Designing a minibinder for a Rhodospirillales response regulator

The target is a response regulator transcription factor from Rhodospirillales, possibly a single domain of the full protein.

Target sequence: MNLPGDTILKMEKQEKALDRNPVVYIVDDDQAVRHSLEWLLGDGEFEVRTFASAIEFLDTLDPMQPGCLVADVRMPGMSGLELQHEIKARGIDLPVIIITGHSDRNMALRAMSAGAVNFLEKPLNDEMLIAMIRKALGESPNDGPSAS

Starting binder: SRIEKLLEKIRAEKKKLRELIKRFPEFEQRLEDLETLEEIIKEKKEAGELDEEAADFLERAFEQIVKYIEFDYEEAERRRRRRRGRRGGRGRR

A model of the two together, with the target as the first chain:
């Protein structure tokens, strides 16, 4: 005989809500950049997942997982702009922040015109990045839990 | 009209930058960024793609460029003030 079904369903709903903490996705083919950002962002406030390529990221993306994407605009294979287009084509509502080197600013501005929420130049300003991530995550339907 | 106002802001900022570049040539890249934004606006207008959403994104791009101009300018002025403060403290050699 089953245990009380209503109680089990309540627990499952509560666990799913807790499992939906936003994720900051980092996509950059440079391992040093991924490590640096993981260190900067992963020490408290954010859940961070890093990927070496846009394709690797797309293969694992859960369209129901809230979060934001920080992607380098120039990458081998699929660029950050192409990645942004693919996410939009899949109908996934994921805010995109573009990272650009000095020689790639034209491409970053075109990503902005196509719907990226913002861009940052390398070398990255820590405070600007964190502020942009917080803003992108705050546009999700939920908010935080109290810090207490 | 949103786009007309944005173009007016871009032109005004470019005018300020041309004066700033006389003292700080490194700001030439920001003038290039604003010119790129003007090109994108022109392309979207010709393609009939200037809706409200495009205007939102283009305004945000402009605001971020301006933020970088302001940040870079504060750094340039901070370096200039350090040089002037040193003048007062050392006298001549």
């Amino acid at each position: 005989m089953n245990l009380p079904g209503d109680t089990i369903l309540k627990m499952e709903k509560q666990e799913k809500a807790l499992d939906r903490n936003p994720v900051v996705y980092i996509v950059d083919d440079d391992q040093a950049v991924r490590h640096s950002l993981e260190w900067l962002l992963g020490d408290g406030e954010f859940e961070v997942r890093t990927f070496a390529s846009a394709i690797e990221f797309l293969d694992t993306l859960d369209p129901m997982q809230p979060g934001c994407l920080v992607a380098d605009v120039r990458m081998p294979g699929m660029s950050g702009l192409e990645l942004q287009h693919e996410i939009k084509a899949r109908g996934i509502d994921l805010p995109v922040i573009i990272i650009t080197g000095h020689s790639d600013r034209n491409m970053a501005l075109r990503a902005m015109s196509a719907g990226a929420v913002n861009f940052l130049e390398k070398p990255l300003n820590d405070e600007m990045l964190i502020a942009m991530i917080r803003k992108a995550l705050g546009e999700s339907p939920n908010d935080g839990p109290s810090a207490s | 009209s949103r786009i007309e106002k944005l173009l007016e802001k871009i032109r005004a900022e470019k005018k300020k930058l041309r004066e700033l570049i006389k003292r700080f040539p490194e700001f030439e890249q920001r003038l290039e960024d604003l010119e790129t934004l003007e090109e994108i606006i022109k392309e979207k207008k010709e393609a009939g793609e200037l809706d409200e959403e495009a205007a939102d994104f283009l305004e945000r791009a402009f605001e971020q460029i301006v933020k970088y101009i302001e940040f870079d300018y504060e750094e340039a002025e901070r370096r200039r003030r350090r040089r002037r403060g040193r003048r007062g403290g050392r006298g001549r050699r």

The site includes a helical stretch of the target from Arg105 to Ala114, a strand from Asn118 to Glu121, and the helical residues Met128 and Met132. The 93-residue binder meets it with its second and third helices. All structures and outcomes here are model predictions, untested by experiment.

Every mutation is in the binder, and residues numbered above 100 always belong to the target. Each variant is built on and compared with the working design, the best so far.

Does changing arginine 30 to lysine, arginine 60 to phenylalanine and glutamine 64 to leucine reduce the predicted hold on the target? Yes, greatly, and no reliable pose emerges. In the starting binder, Arg30 forms a salt bridge with Glu121, Arg60 rests on Met112, and Gln64 hydrogen-bonds to the backbone of Phe119. Leucine cannot make that bond, though any of the mutations could be responsible.

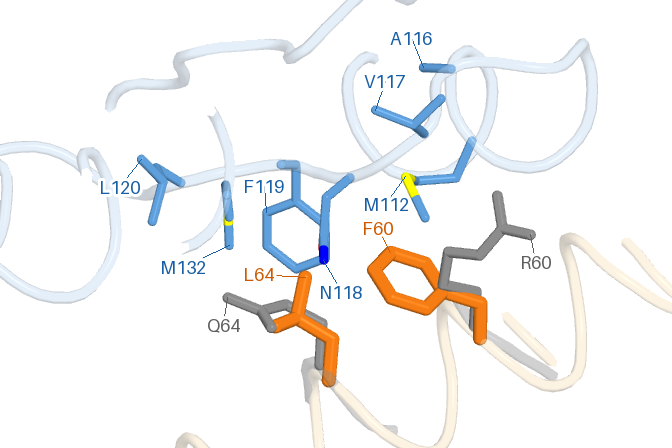
Glutamine 64 to leucine and arginine 60 to phenylalanine, overlaid on the earlier pose near Met112 and Phe119, with old side chains gray, new ones orange and target residues blue. In every panel, a dashed line is a polar contact in that particular model; the text follows the consensus of the predictions, so the two can differ.

Is a variant with arginine 60 to tyrosine, alanine 61 to leucine and tyrosine 68 to leucine expected to bind worse? Yes, far worse, with no dependable placement. Ala61 sits against Met112, where a larger group may not fit. Tyr68 lies across Phe119, Leu120, Glu121 and Met128 and hydrogen-bonds to the Glu121 backbone, a combination leucine cannot supply.

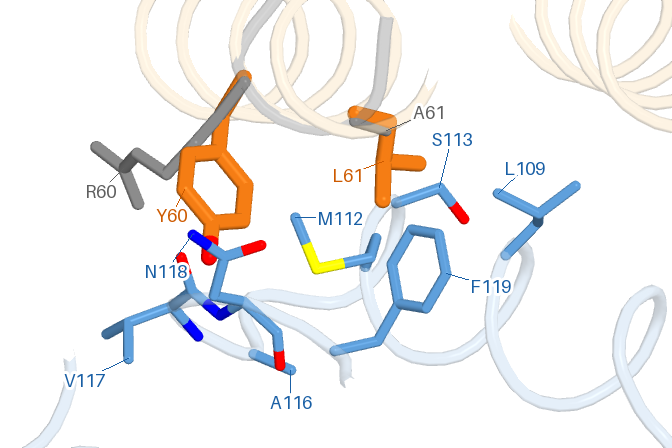
Arginine 60 to tyrosine and alanine 61 to leucine, overlaid on the earlier pose near Leu109 and Met112.

Do glutamate 32 to glutamine and isoleucine 40 to tryptophan make a stronger or weaker predicted binder? Much weaker, and the model cannot settle on a complex. Glutamine gives up the charge that pairs Glu32 with Arg105, while tryptophan may be too bulky for the place Ile40 occupies against Leu109 and Arg110.

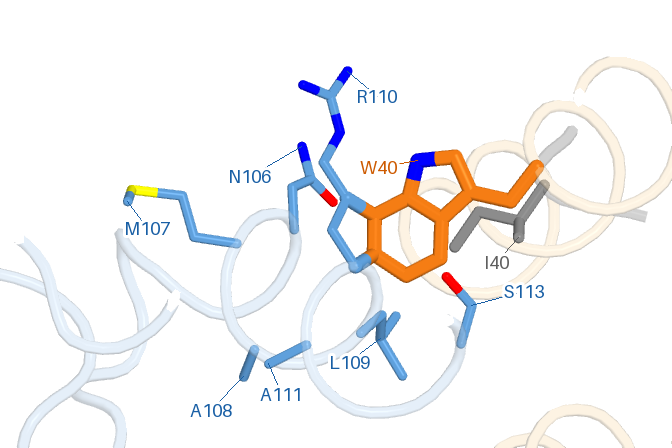
Isoleucine 40 to tryptophan, with target Asn106, Leu109 and Arg110.

Are phenylalanine 57 to leucine, glutamine 64 to phenylalanine and tyrosine 68 to lysine a gain or a loss? Seemingly a large loss in predicted binding, again without a trustworthy pose. Phe57 normally covers Gly115. The other mutations remove the side chains that hydrogen-bond to the target strand, and lysine puts a charge beside a largely nonpolar patch.

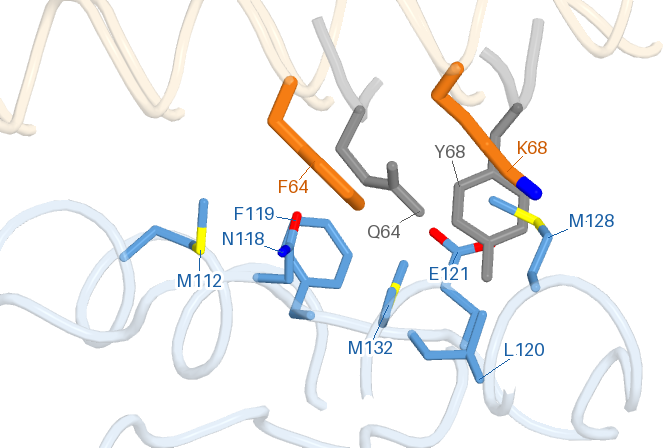
Glutamine 64 to phenylalanine and tyrosine 68 to lysine, with target Phe119, Glu121 and Met128.

Do phenylalanine 57 to serine, glutamine 64 to glutamate and tyrosine 68 to phenylalanine loosen the modelled hold? Yes, the hold is reduced. Ser57 touches Ser113 instead of Gly115, and Glu64 leaves the strand for Met112. Phe68 still meets Phe119 and Leu120 but, lacking the hydroxyl, loses the Glu121 bond, along with the Met128 contact. Binder Gln29 also loses its bonds to Arg105, and a new salt bridge from binder Glu53 to target Lys88 apparently cannot compensate.

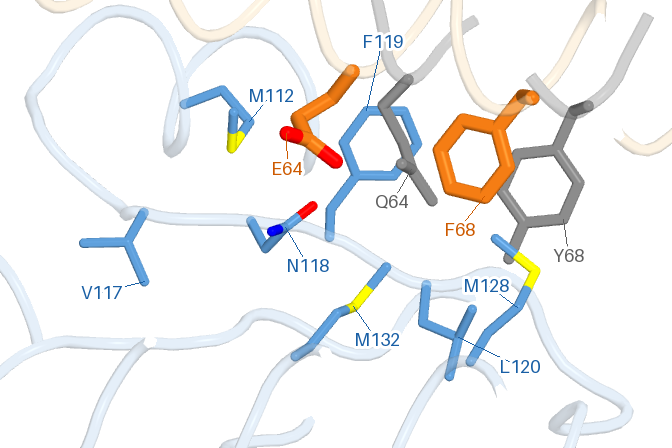
Tyrosine 68 to phenylalanine and glutamine 64 to glutamate, with target Met112, Phe119 and Leu120.

Is a variant with threonine 36 to serine and tyrosine 68 to tryptophan predicted to bind worse? Yes, far worse, and its position is uncertain. Serine lacks the methyl group that may help Thr36 fit against Asn106 and Leu109. Tryptophan stays aromatic but changes the ring's shape and drops the hydroxyl.

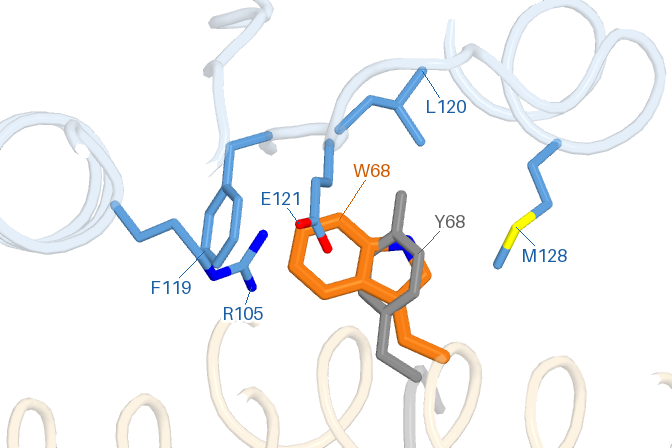
Tyrosine 68 to tryptophan, with target Phe119, Glu121 and Met128.

With arginine 30 to tyrosine and arginine 60 to asparagine, is the modelled binder stronger or weaker? Far weaker, with no convincing pose. Tyrosine cannot form a salt bridge with Glu121, and asparagine offers a much shorter chain to lay against Met112.

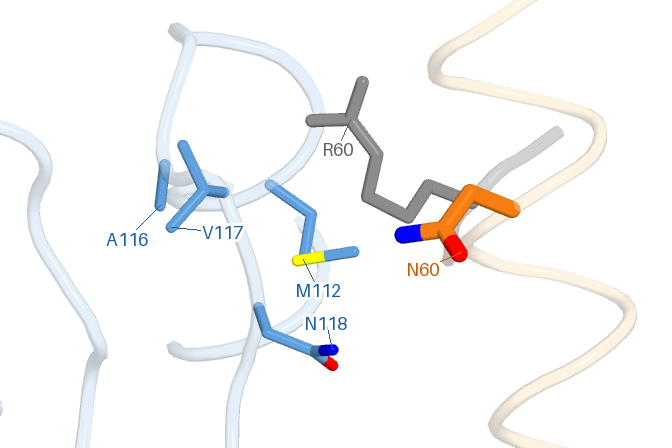
Arginine 60 to asparagine, with target Met112 and Asn118.

Would you call arginine 60 to methionine with glutamine 64 to methionine a gain or a loss? The prediction is a large loss. Met64 trades the backbone hydrogen bond for packing against Met112, Phe119 and Met132, while Met60 only grazes the target. Along the second helix, Ile40 slips from Leu109 to Ser113 and Gln29 loses a bond to Arg105, suggesting that the binder has shifted.

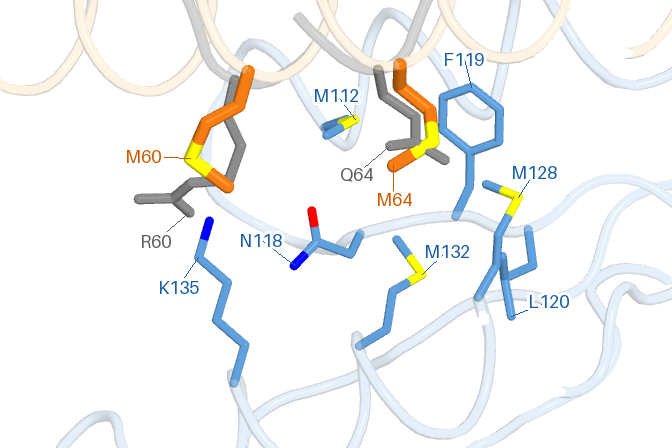
Glutamine 64 and arginine 60, each to methionine, with target Met112, Phe119 and Met132.

Do arginine 30 to alanine, glutamate 43 to aspartate and phenylalanine 71 to tyrosine reduce the computed hold? Yes, sharply, leaving no reliable complex. Alanine removes the bridge to Glu121, and aspartate may be too short to preserve the one from position 43 to Arg110. Phe71 only brushes Asn125 and Met128 beforehand, so its part is unclear.

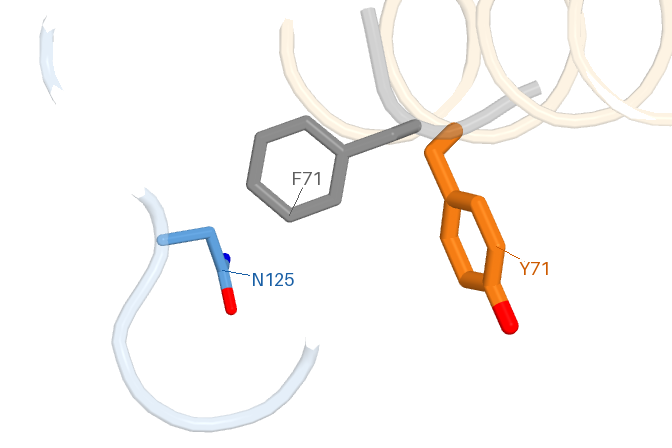
Phenylalanine 71 to tyrosine, overlaid on the earlier pose near Asn125.

Should we expect leucine 58 to isoleucine and alanine 61 to glutamate to worsen binding? Yes, greatly, and the model finds no settled pose. Leu58 hardly reaches Ser113, but Ala61 lies directly on Met112, where a longer, charged side chain is plausibly hard to accommodate.

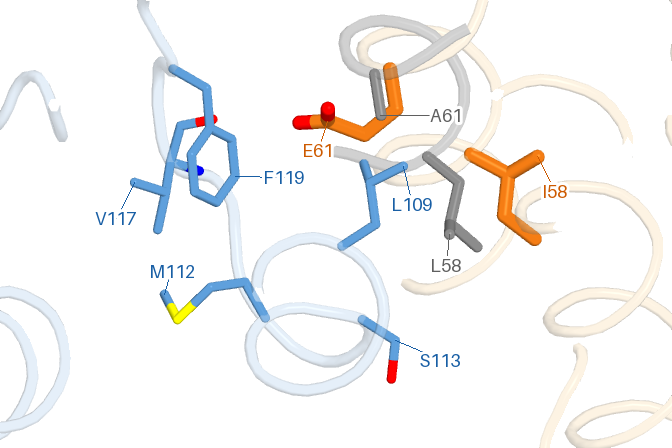
Alanine 61 to glutamate and leucine 58 to isoleucine, with target Met112 and Ser113.

Do phenylalanine 57 to histidine, glutamine 64 to methionine and arginine 86 to leucine give a stronger or weaker predicted binder? Stronger, and this becomes the working design. His57 keeps a ring on Gly115, extends to Ser113 and Ala114, and hydrogen-bonds to the Ser113 backbone. Met64 gives up its predecessor's hydrogen bond but adds Met112 and Met132 to the contacts with Asn118 and Phe119, a setting suited to a flexible, nonpolar chain. Position 86 makes no lasting contact either way. Elsewhere, binder Asp33 gains Leu109 and binder Glu53 pairs with target Lys88. Met64 also appeared in a losing variant, so its value may depend on its neighbours, including the Arg60 retained here.

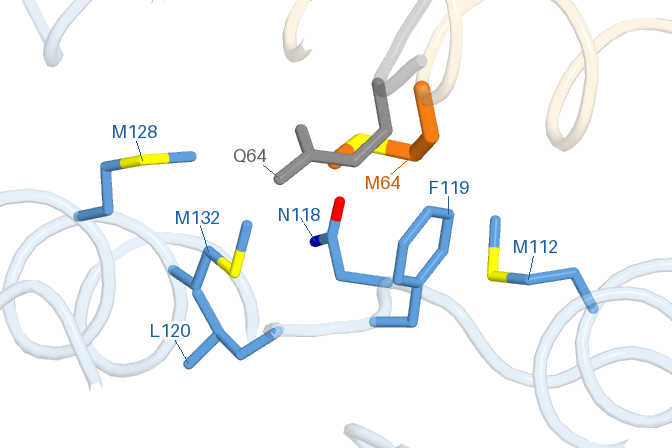
Glutamine 64 to methionine, with target Met112, Phe119 and Met132.

Are arginine 30 to asparagine and methionine 64 back to glutamine a gain or a loss? Seemingly a loss for predicted binding. Asn30 makes no lasting contact, so the Glu121 bridge goes. Gln64 touches only Met112 and does not recover its original bond to the strand.

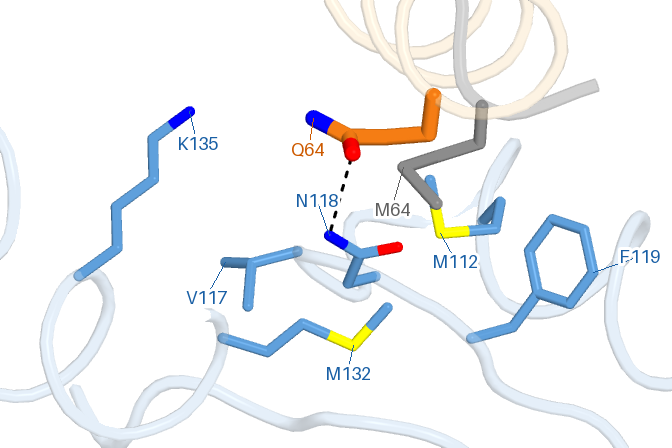
Methionine 64 to glutamine, with target Met112, Phe119 and Met132.

Do lysine 67 to isoleucine and phenylalanine 71 to methionine reduce the predicted hold? No, it becomes firmer, and both mutations join the working design. Lys67 had no steady partner by this stage, whereas Ile67 lightly touches Met128. Met71 keeps the Met128 contact of Phe71 and lets go of Asn125, and binder Arg60 regains its packing on Met112. Nonpolar chains may suit the surroundings of Met128, but these small changes do not fully explain the gain.

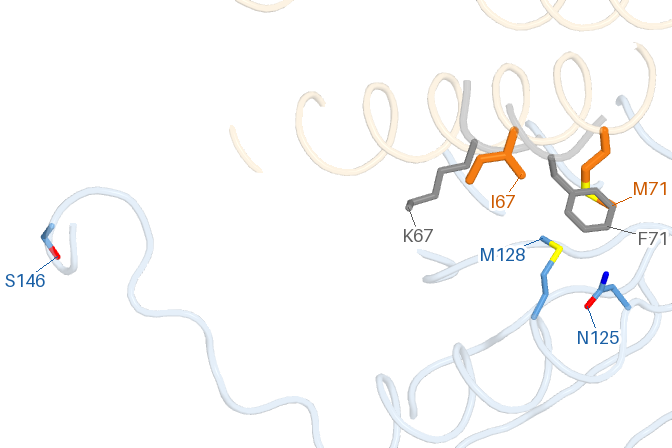
Phenylalanine 71 to methionine and lysine 67 to isoleucine, with target Asn125 and Met128.

Is a variant with arginine 30 to aspartate and isoleucine 40 to phenylalanine expected to bind worse? Yes, far worse. Aspartate removes a like-charge encounter with Arg105, but it barely reaches that residue and forfeits the Glu121 bridge. Phe40 still lies on Leu109 and Arg110, while Gln29 loses its hydrogen bonds to His102 and Arg105.

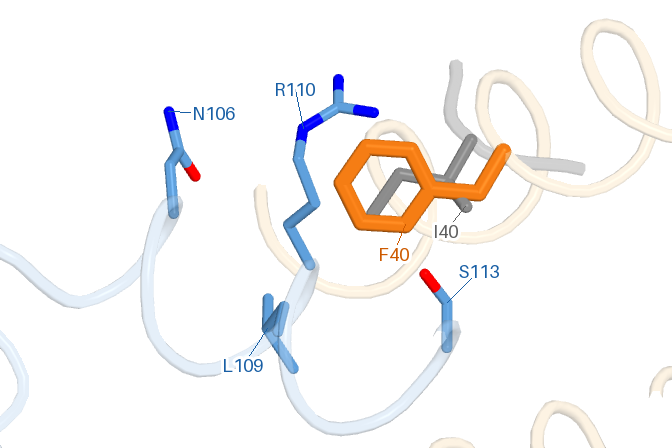
Isoleucine 40 to phenylalanine, with target Leu109 and Arg110.

Do glutamate 28 to glutamine, histidine 57 to aspartate and arginine 60 to aspartate strengthen or weaken modelled binding? They weaken it greatly. Position 28 has no steady contact before or after. Asp57 keeps Ser113 but loses Gly115, and Asp60 scarcely meets Met112. Short acidic groups probably cover this uncharged surface poorly.

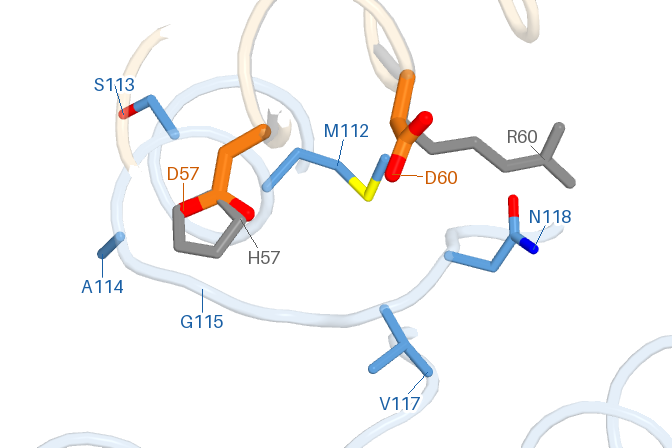
Histidine 57 and arginine 60, each to aspartate, with target Met112, Ser113 and Gly115.

Are methionine 64 to tyrosine and isoleucine 67 to leucine a gain or a loss? A large predicted loss. Tyr64 keeps Phe119 and Met132, adds Met112 and hydrogen-bonds to Asn118, while Leu67 grazes Met128 as before. These contacts do not explain the result, though the loss of a bond from Gln29 to Arg105 suggests that the ring may disturb the wider fit.

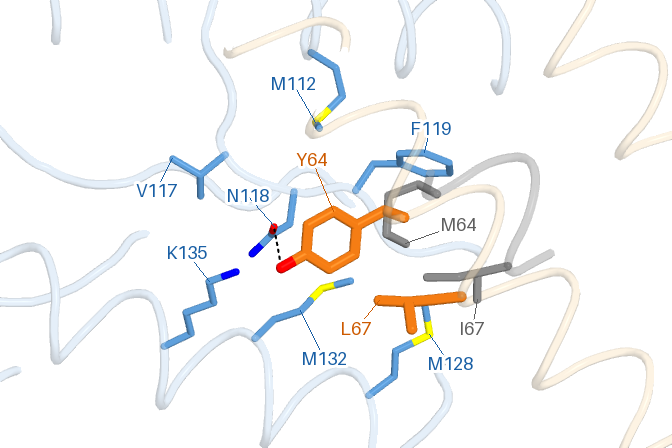
Methionine 64 to tyrosine and isoleucine 67 to leucine, with target Asn118, Phe119 and Met128.

Do glutamate 43 to tryptophan, lysine 44 to glutamine and arginine 60 to methionine reduce the computed hold? Yes, it weakens. Gln44 turns a packing contact with Ser113 into a hydrogen bond to its backbone, and Met60 reaches Asn118 as well as Met112. However, Trp43 finds no steady partner, the Arg110 salt bridge disappears and His57 leaves Ser113, losses that may outweigh the additions.

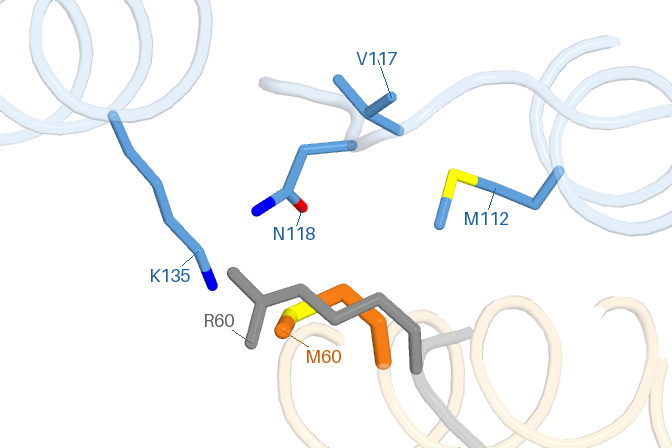
Arginine 60 to methionine, with target Met112 and Asn118.

The best design overall carries phenylalanine 57 to histidine, glutamine 64 to methionine, lysine 67 to isoleucine, phenylalanine 71 to methionine and arginine 86 to leucine. It is predicted to bind far better than the starting binder, with a confidently modelled interface.

Final binder: SRIEKLLEKIRAEKKKLRELIKRFPEFEQRLEDLETLEEIIKEKKEAGELDEEAADHLERAFEMIVIYIEMDYEEAERRRRRRRGLRGGRGRR

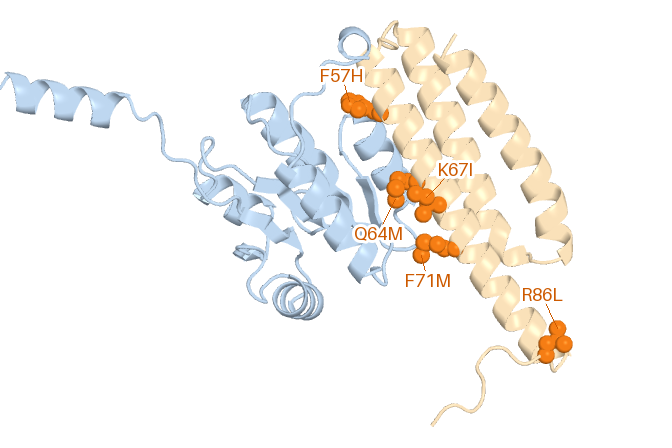
The whole final complex, with the target pale blue, the binder pale orange and the mutated side chains as orange spheres.

Along the binder's second helix, the predictions favor keeping the polar and charged partners: Gln29 for His102 and Arg105, Asp33 for Arg105, Arg30 for Glu121, and Glu43 for Arg110. Between them, the modestly sized Thr36 and Ile40 cover Leu109.

Along the third helix, they favor histidine at 57 against Ser113 and Gly115, a long arginine at 60 and a small alanine at 61 against Met112, and a flexible methionine at 64 against Phe119 and Met132. Ile65 covers Leu109, Tyr68 provides both a ring and a hydrogen bond to the target strand, and nonpolar chains at 67 and 71 face Met128.

The predictions discourage aromatic rings at 40 and 64, larger side chains at 61, acidic groups at 57 and 60, and replacing Arg30, Arg60 or Tyr68. Because every variant combines mutations, these preferences are inferred from patterns, and none is established for a single position alone.